# Shaping a nanobody against a cold-shock domain protein

The target is a cold-shock domain (CSD)-containing protein from Thermoplasmata, and the binder is a 125-residue nanobody.

Target sequence: MNDRLRELLNPVVGLCRDCEEELKDKMKCAMCGRDLYSYEGKVYECPICGNFYCSECWEKMEGHEIYKGVIKRWFEKRNYGFIKSKKFRKDVFIHADDADFIPEVGEKVEFEVEDTDRGPRARKIRKAK

Starting nanobody: EVQLVESGGGLVQPGGSLRLSCAASGFTFSDYVMAWFRQAPGKEREGVSGIRLYDGRTYYADSVKGRFTISSDNAKNTVYLQMNSLRPEDTAVYYCARRDYGGYLPPHDDAYDYWGKGTLVTVSS

Modelled complex:
């Protein structure tokens, strides 16, 4: 995630004036207003609203957004798999330890997301009605 | 046709270095996750390092952190593994693997859909 923000700010990109002004507004934490361009901590992007947050504000937020998806792949011997969700450009990782049921391909689920060193991982996973 | 061809393996003394290459063809390189796996005799194949080519995020197994570096040259459709401070326990066949569109660098080999034939690295006196 932090590399994504730096990629958006890549100096090779000759942004138009209007695009640059929009990007500058998005370089502030939506919660505390801190400048994220100079921020040395991890920067988070909300996958739904598109707002950016500093790591300090992200950790303080209660009740991370609840997402919906379908289990796309499940590796039974390894107890992990992947969720496909319209809210994410890429698959979200799921491990059996984070679910209160035995995951199966095709199951509709609700979950929270944590960004990890390996990418987005689903947490507090439960069947959707 | 997807092809992954590893090269750069060989015999090296402990403390030495090698650079492995994985030349990829048959797909849009920058859309994928690429990883190096290794398999020592009598052991299961294990993940070594991975890279998300579309944004550059990398992952390393704890056993190789600080010694190995994964990188890519997208113009040459090639992934590299620079292996420094090599140890006898690094002896293994090293494999290059690809995963489609994943946002996550999975820890196990069954999540990867295409594999090279491997290149042998031997670290011995």
């Amino acid at each position: 995630m932090n590399d994504r923000l730096r990629e958006l700010l890549n100096p090779v990109v000759g942004l138009c004036r209007d695009c640059e002004e929009e990007l500058k507004d998005k370089m502030k934490c939506a919660m505390c207003g801190r400048d994220l361009y100079s921020y040395e901590g991890k920067v988070y992007e909300c996958p739904i609203c598109g707002n950016f947050y500093c790591s300090e504000c992200w950790e303080k937020m209660e009740g991370h957004e609840i997402y919906k998806g379908v289990i796309k792949r499940w590796f039974e011997k390894r107890n992990y798999g992947f969720i496909k969700s319209k809210k994410f450009r890429k698959d979200v990782f799921i491990h059996a330890d984070d679910a209160d049921f035995i995951p199966e391909v095709g199951e509709k689920v609700e979950f929270e997301v944590e960004d990890t060193d390996r990418g987005p991982r689903a947490r507090k996973i439960r069947k959707a009605k | 046709e997807v092809q992954l061809v590893e090269s750069g393996g060989g015999l090296v003394q402990p403390g030495g270095s090698l650079r492995l290459s994985c030349a990829a063809s048959g797909f849009t390189f920058s859309d994928y996750v690429m990883a190096w796996f290794r398999q020592a005799p009598g052991k299961e194949r294990e993940g070594v390092s991975g890279i998300r080519l579309y944004d550059g995020r990398t992952y390393y197994a704890d056993s190789v952190k600080g010694r190995f570096t994964i990188s890519s040259d997208n113009a040459k459709n090639t992934v590299y593994l620079q292996m420094n401070s090599l140890r006898p326990e690094d002896t293994a066949v090293y494999y290059c693997a690809r995963r489609d569109y994943g946002g996550y660098l999975p820890p196990h080999d069954d999540a990867y859909d295409y594999w090279g034939k491997g290149t042998l690295v031997t670290v011995s006196s």

The site combines strand and loop residues of the target. The strands supply an aromatic surface (F75, Y80, F82, F93 and H95), along with K72, R73, P120 and R121. The loops contribute K77, R78, K90, D91 and the stretch from T116 to G119.

Every structure and binding outcome here is a computer prediction, not a measurement. Residues are numbered sequentially along each chain, without an antibody numbering scheme, and all mutations are in the nanobody. The starting design, which could not be placed reliably on the target, served as the first lead.

## 1. Y101E/G103D

Introducing Y101E/G103D raised predicted binding. With these two acids in CDR3, the nanobody settled into a defined position. D103 formed a salt bridge with the target's R89 and rested against K90 and P120, while E101 only grazed K90 and D91. Negative charge plausibly suited this basic edge, though neither mutation was tested alone. The variant became the current lead.

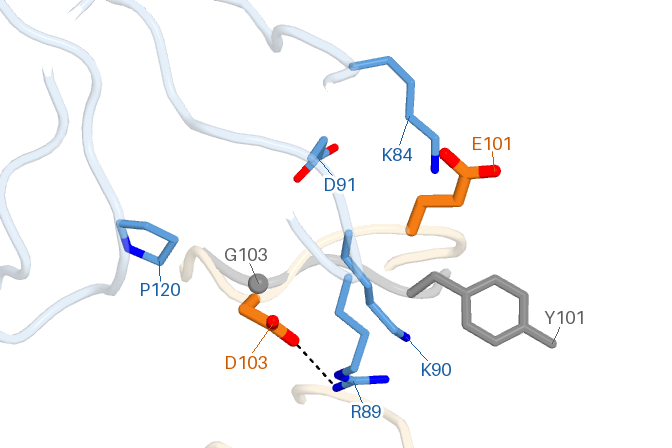
Y101E/G103D near target residues R89, K90, D91 and P120, with old side chains in gray, new ones in orange and the target in blue. In every panel, a dashed line is a polar contact in that particular model; the text counts only contacts that most of the models share.

## 2. R57S/Y104Q

Compared with the current lead, R57S/Y104Q came out far worse in the prediction and had no dependable pose. In CDR2, R57 had made a salt bridge with the target's D115 and a hydrogen bond to the T116 backbone. In CDR3, Y104 had lain against target residues F93, R118, G119 and P120. Serine lacks arginine's reach and charge, and glutamine lacks a ring, so either loss could have mattered.

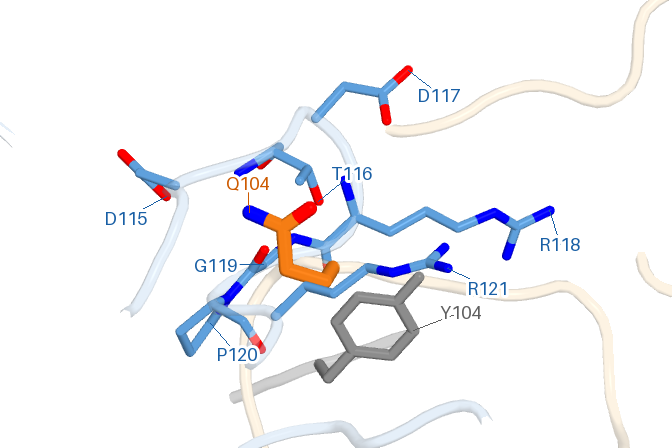
Y104Q beside the target's R118, G119 and P120, with the variant overlaid on the earlier pose.

## 3. G102S/A111V

G102S/A111V was likely a major setback for binding, leaving the nanobody's placement uncertain. Both positions are in CDR3: G102 had brushed the target's K90 and D91, and A111 had nestled against F75, Y80 and F82. Valine may have crowded those rings, or serine may have restricted a bend that glycine allowed.

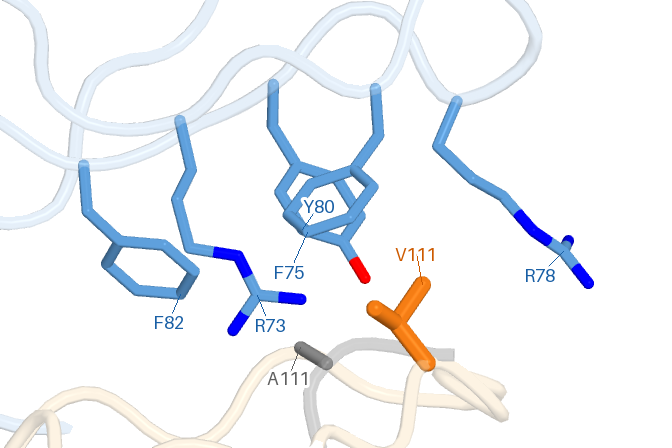
A111V among the target's F75, Y80 and F82.

## 4. H108W

With H108W in place, the binder was predicted to outperform the current lead. This CDR3 histidine had touched the target's R78 and Y80, with a backbone hydrogen bond to Y80. Tryptophan lost that bond but kept both neighbors and reached F93, suggesting that its broader ring covered the aromatic surface better. Elsewhere, the nanobody's framework residue E44 gained a salt bridge to target K77, and its R99 no longer sat close to the like-charged R73. H108W was carried forward.

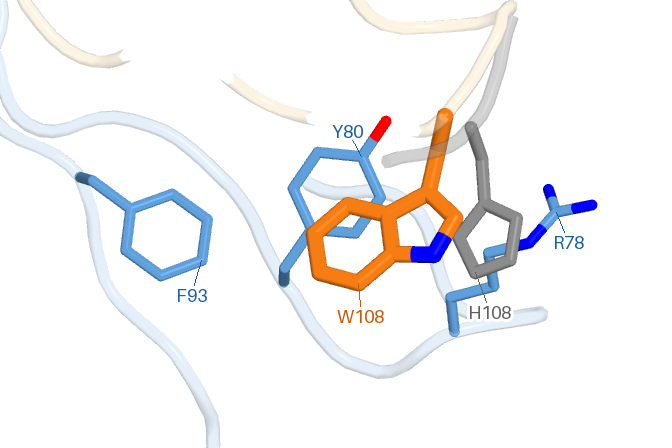
H108W with target residues R78, Y80 and F93, the old binder overlaid on the new pose.

## 5. D109I

Introducing D109I lowered predicted binding. The CDR3 aspartate had only skimmed the target's R78, but isoleucine found no lasting partner, and the bridge from nanobody E44 to target K77 disappeared. An acid may suit this basic loop even without a close contact.

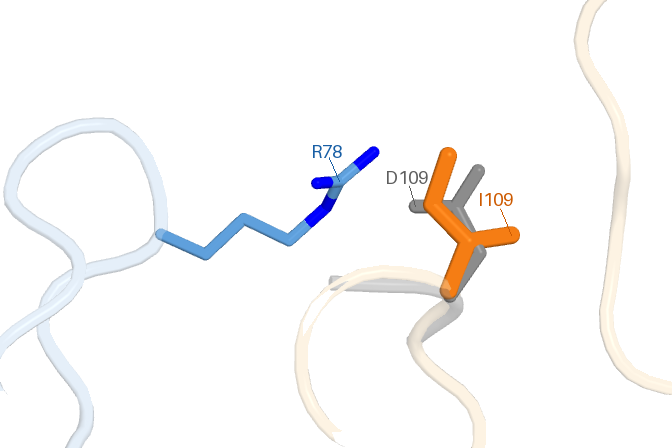
D109I near the target's R78.

## 6. R57K/R99S/D103G/L105V

Against the current lead, R57K/R99S/D103G/L105V was computed to bind far better. In CDR2, K57 leaned on the target's D117, giving up arginine's bonds to D115 and T116. In CDR3, S99 dropped arginine's contact with F82 and salt bridge to D91. Restoring G103 removed a salt bridge, by then with K90, while V105 preserved leucine's backbone hydrogen bonds to R118.

The gains appeared at unmutated positions. Nanobody D100 paired with target R73, Y54 met K90, and Y59 met D117. Smaller side chains may have let the loops reseat, and removing R99's positive charge may have eased the approach to R73, but no single mutation can take the credit. All four went into the new lead.

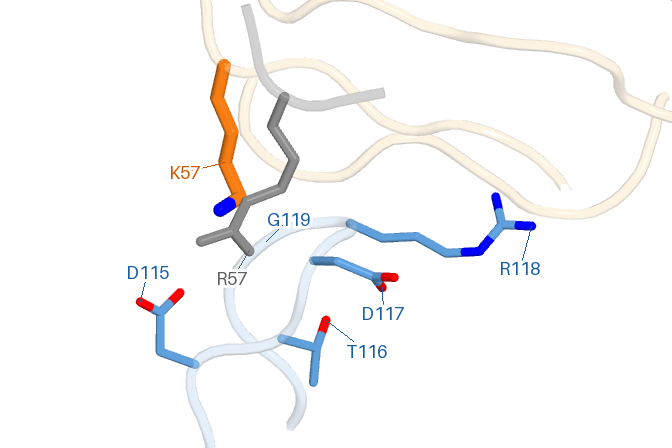
R57K beside the target's D115, T116 and D117.

## 7. A111Y

A111Y was likely a large step backward for binding. Tyrosine kept alanine's backbone hydrogen bond to the target's Y80 but exchanged contact with F75 for F82. Although nanobody D113 gained a salt bridge to target R73, E44 lost the one it had formed with R78, and Y59 left D117. The bulky ring probably shifted the binder, which would also fit the earlier result with valine.

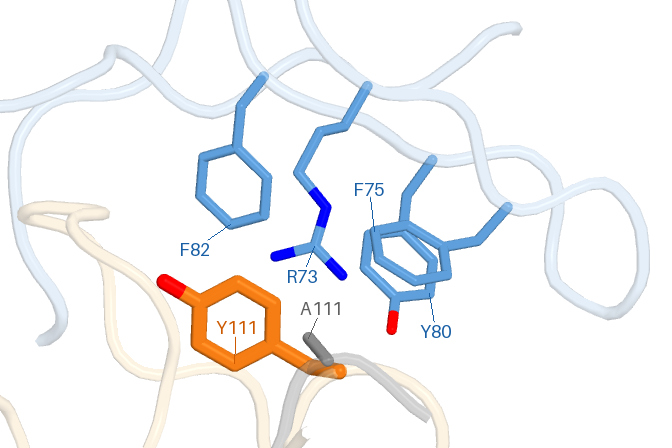
A111Y among the target's R73, F75, Y80 and F82.

## 8. K57R

With K57R in place, the binder roughly matched the current lead in predicted binding. Arginine traded lysine's contact with the target's D117 for the earlier D115 salt bridge and T116 backbone hydrogen bond. Either long, positive side chain seemed to suit this acidic stretch, so R57K probably did little to drive the gain in variant 6. The lead kept K57.

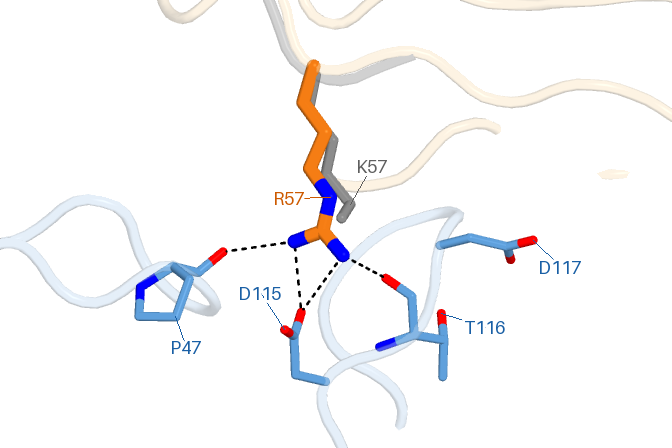
K57R near target residues D115, T116 and D117, the old binder overlaid on the new pose.

## 9. Y59A/D100V/Y104L/A111V

Introducing Y59A/D100V/Y104L/A111V sharply reduced predicted binding, and no reliable pose remained. In CDR2, Y59 had rested on the target's D117 and R118, hydrogen bonding to the latter. D100 had paired with R73, and Y104 had spanned F82, F93 and R118 through R121. The variant removed two rings and a charge while enlarging A111 beside F75 and Y80, so the blame could not be divided.

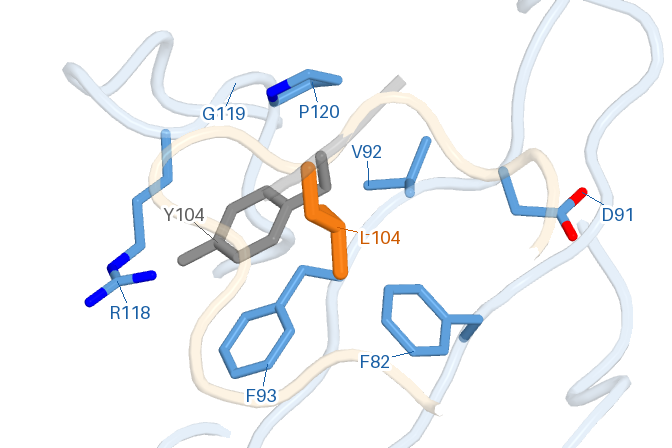
Y104L near the target's F82, F93, R118 and P120, with the variant overlaid on the earlier pose.

## 10. W108I

Relative to the current lead, W108I fared far worse in the model, with no settled binding position. Tryptophan had lain against the target's R78, Y80 and H95. Isoleucine is hydrophobic too, but it presumably could not replace a broad, flat face against arginine and aromatic rings.

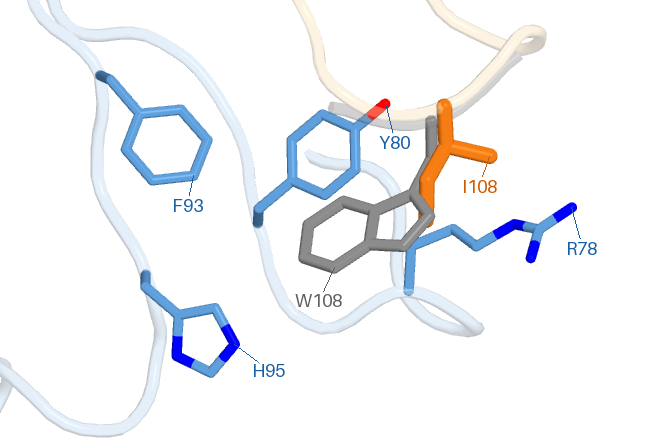
W108I with the target's R78, Y80, F93 and H95.

## 11. P106L/W108F

P106L/W108F was likely a severe loss for binding, and the complex became ill-defined. In CDR3, P106 had touched the target's F82 and made a backbone hydrogen bond to R118. Leucine would loosen that turn, while phenylalanine offers R78, Y80 and H95 less surface than tryptophan. The pair could not show whether phenylalanine alone would be tolerated.

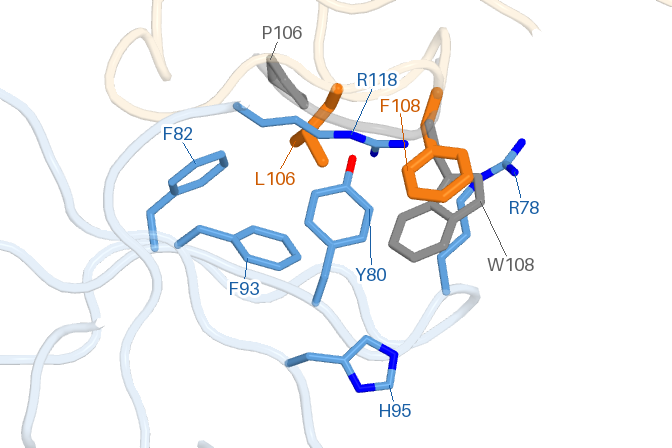
P106L/W108F near target residues R78, Y80, F82, H95 and R118.

## 12. Y54K/T58V/Y59F/G103A

With Y54K/T58V/Y59F/G103A in place, the binder was predicted to fall far short of the current lead. In CDR2, Y54 had rested on the target's K90, whereas lysine sat near R89, where repulsion would be expected. V58 lost threonine's faint contact with D117. F59 still touched R118 but, lacking a hydroxyl, lost the hydrogen bond. In CDR3, A103 pressed on target P120, where glycine had barely reached, and Y104 lost its own contact there. Any of these changes could have contributed.

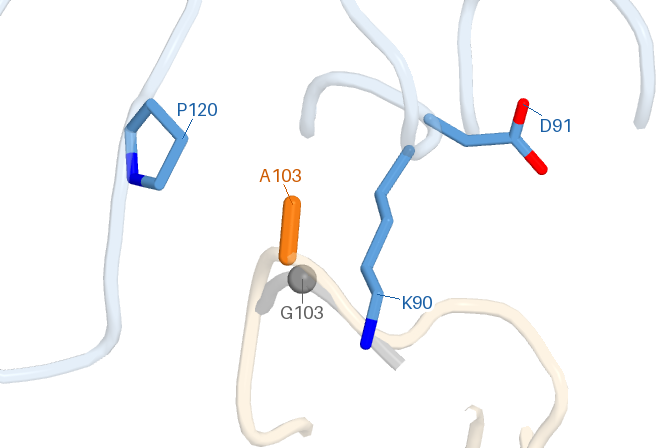
G103A beside the target's K90, D91 and P120.

## 13. P106L

Introducing P106L alone greatly weakened predicted binding. Leucine touched the target's Y80 and F93 as well as F82, yet proline's backbone hydrogen bond to R118 was gone. Nanobody Y104 also left target F82, and E44 lost its bridge to R78. Proline's rigidity probably mattered more than extra hydrophobic contact, and its loss may explain much of variant 11.

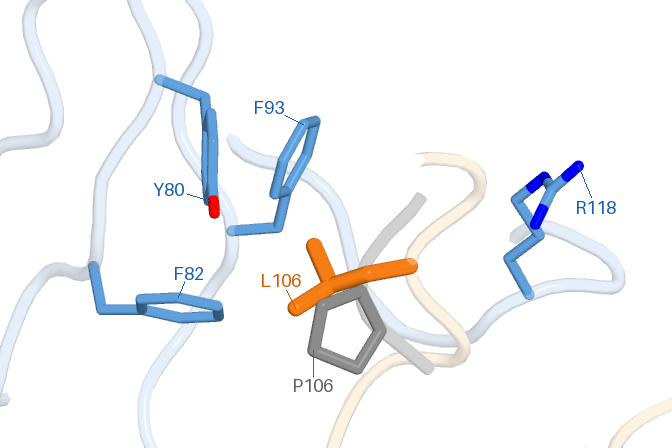
P106L among the target's Y80, F82, F93 and R118.

## 14. R52Y/Y59I/Y104H/D110Y

Set against the current lead, R52Y/Y59I/Y104H/D110Y was predicted to be far worse and could not be positioned with confidence. R52 in CDR2 had only grazed the target's R118 through P120, but the other residues had been well engaged. Y59 had bonded to R118, Y104 had reached from F82 to R121, and D110 in CDR3 had touched F75 and hydrogen bonded to Y80. Losing the tyrosines or crowding position 110 could each account for the result.

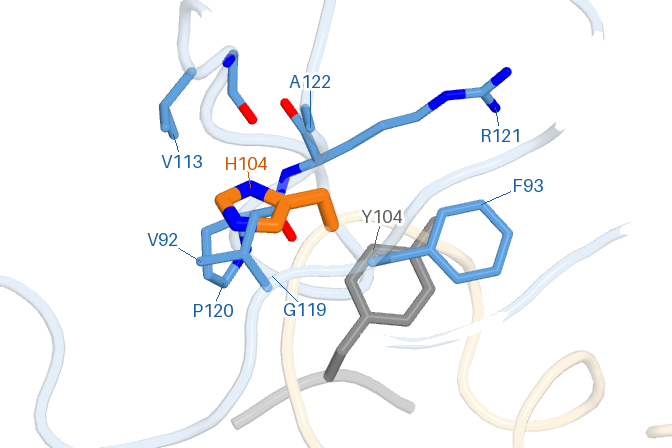
Y104H near the target's F93, G119, P120 and R121, with the variant overlaid on the earlier pose.

## 15. K57R/E101Y/V105L/W108H

K57R/E101Y/V105L/W108H was likely a substantial setback for binding. R57 regained its bonds to the target's D115 and T116, and L105 kept the backbone bonds to R118. Y101 lay against K72, R73, F82 and D91 but could not keep glutamate's salt bridge to R73, and nanobody D100 lost its bridge too. H108 retained R78 and Y80 but not H95. Since K57R alone had been neutral, the lost acid and smaller ring were plausible causes, though V105L could not be excluded.

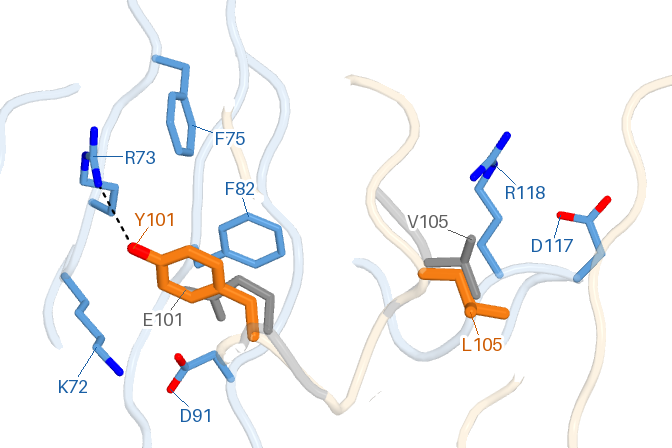
E101Y/V105L near target residues K72, R73, F82, D91 and R118.

## What this target wants from a binder

The best design was variant 6, with a confidently modelled interface and far better predicted binding than the start. It carried R57K/R99S/Y101E/L105V/H108W, with position 103 back at glycine.

Final nanobody: EVQLVESGGGLVQPGGSLRLSCAASGFTFSDYVMAWFRQAPGKEREGVSGIRLYDGKTYYADSVKGRFTISSDNAKNTVYLQMNSLRPEDTAVYYCARSDEGGYVPPWDDAYDYWGKGTLVTVSS

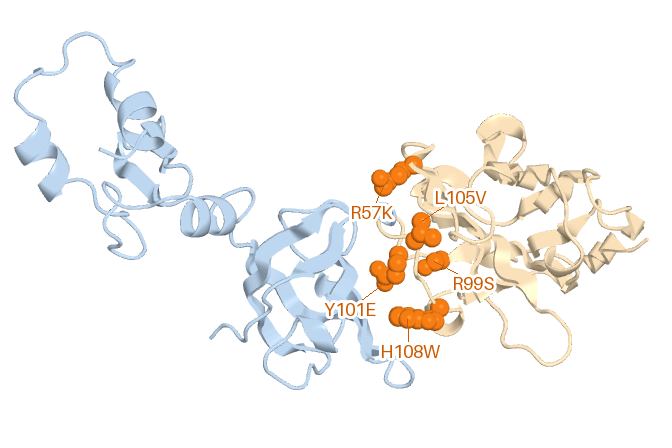
The final complex, with the target in pale blue, the nanobody in pale orange and side chains that differ from the start as orange spheres.

The predictions favored a CDR3 fitted closely to the target's aromatic surface. The clearest preferences were a broad tryptophan at 108 against target R78, Y80 and H95, a rigid proline at 106 by F82, and a small alanine at 111 by F75 and Y80. Y104 covered F82, F93 and the R118–R121 stretch, though it was never mutated alone. The backbones of nanobody residues 105 and 106 held target R118.

Around that core, the models favored acids facing the target's basic residues: D100 and E101 at R73, E44 and D109 toward R78. D110 added a hydrogen bond to target Y80. In CDR2, Y54 met target K90, Y59 bonded to R118, and either lysine or arginine served at 57.

The predictions argued against bulk at 111, aliphatic replacements for W108 or D109, and leucine in place of P106. More tentatively, they favored small residues at 99 and 103 and no added positive charge near the target's R73 or R89.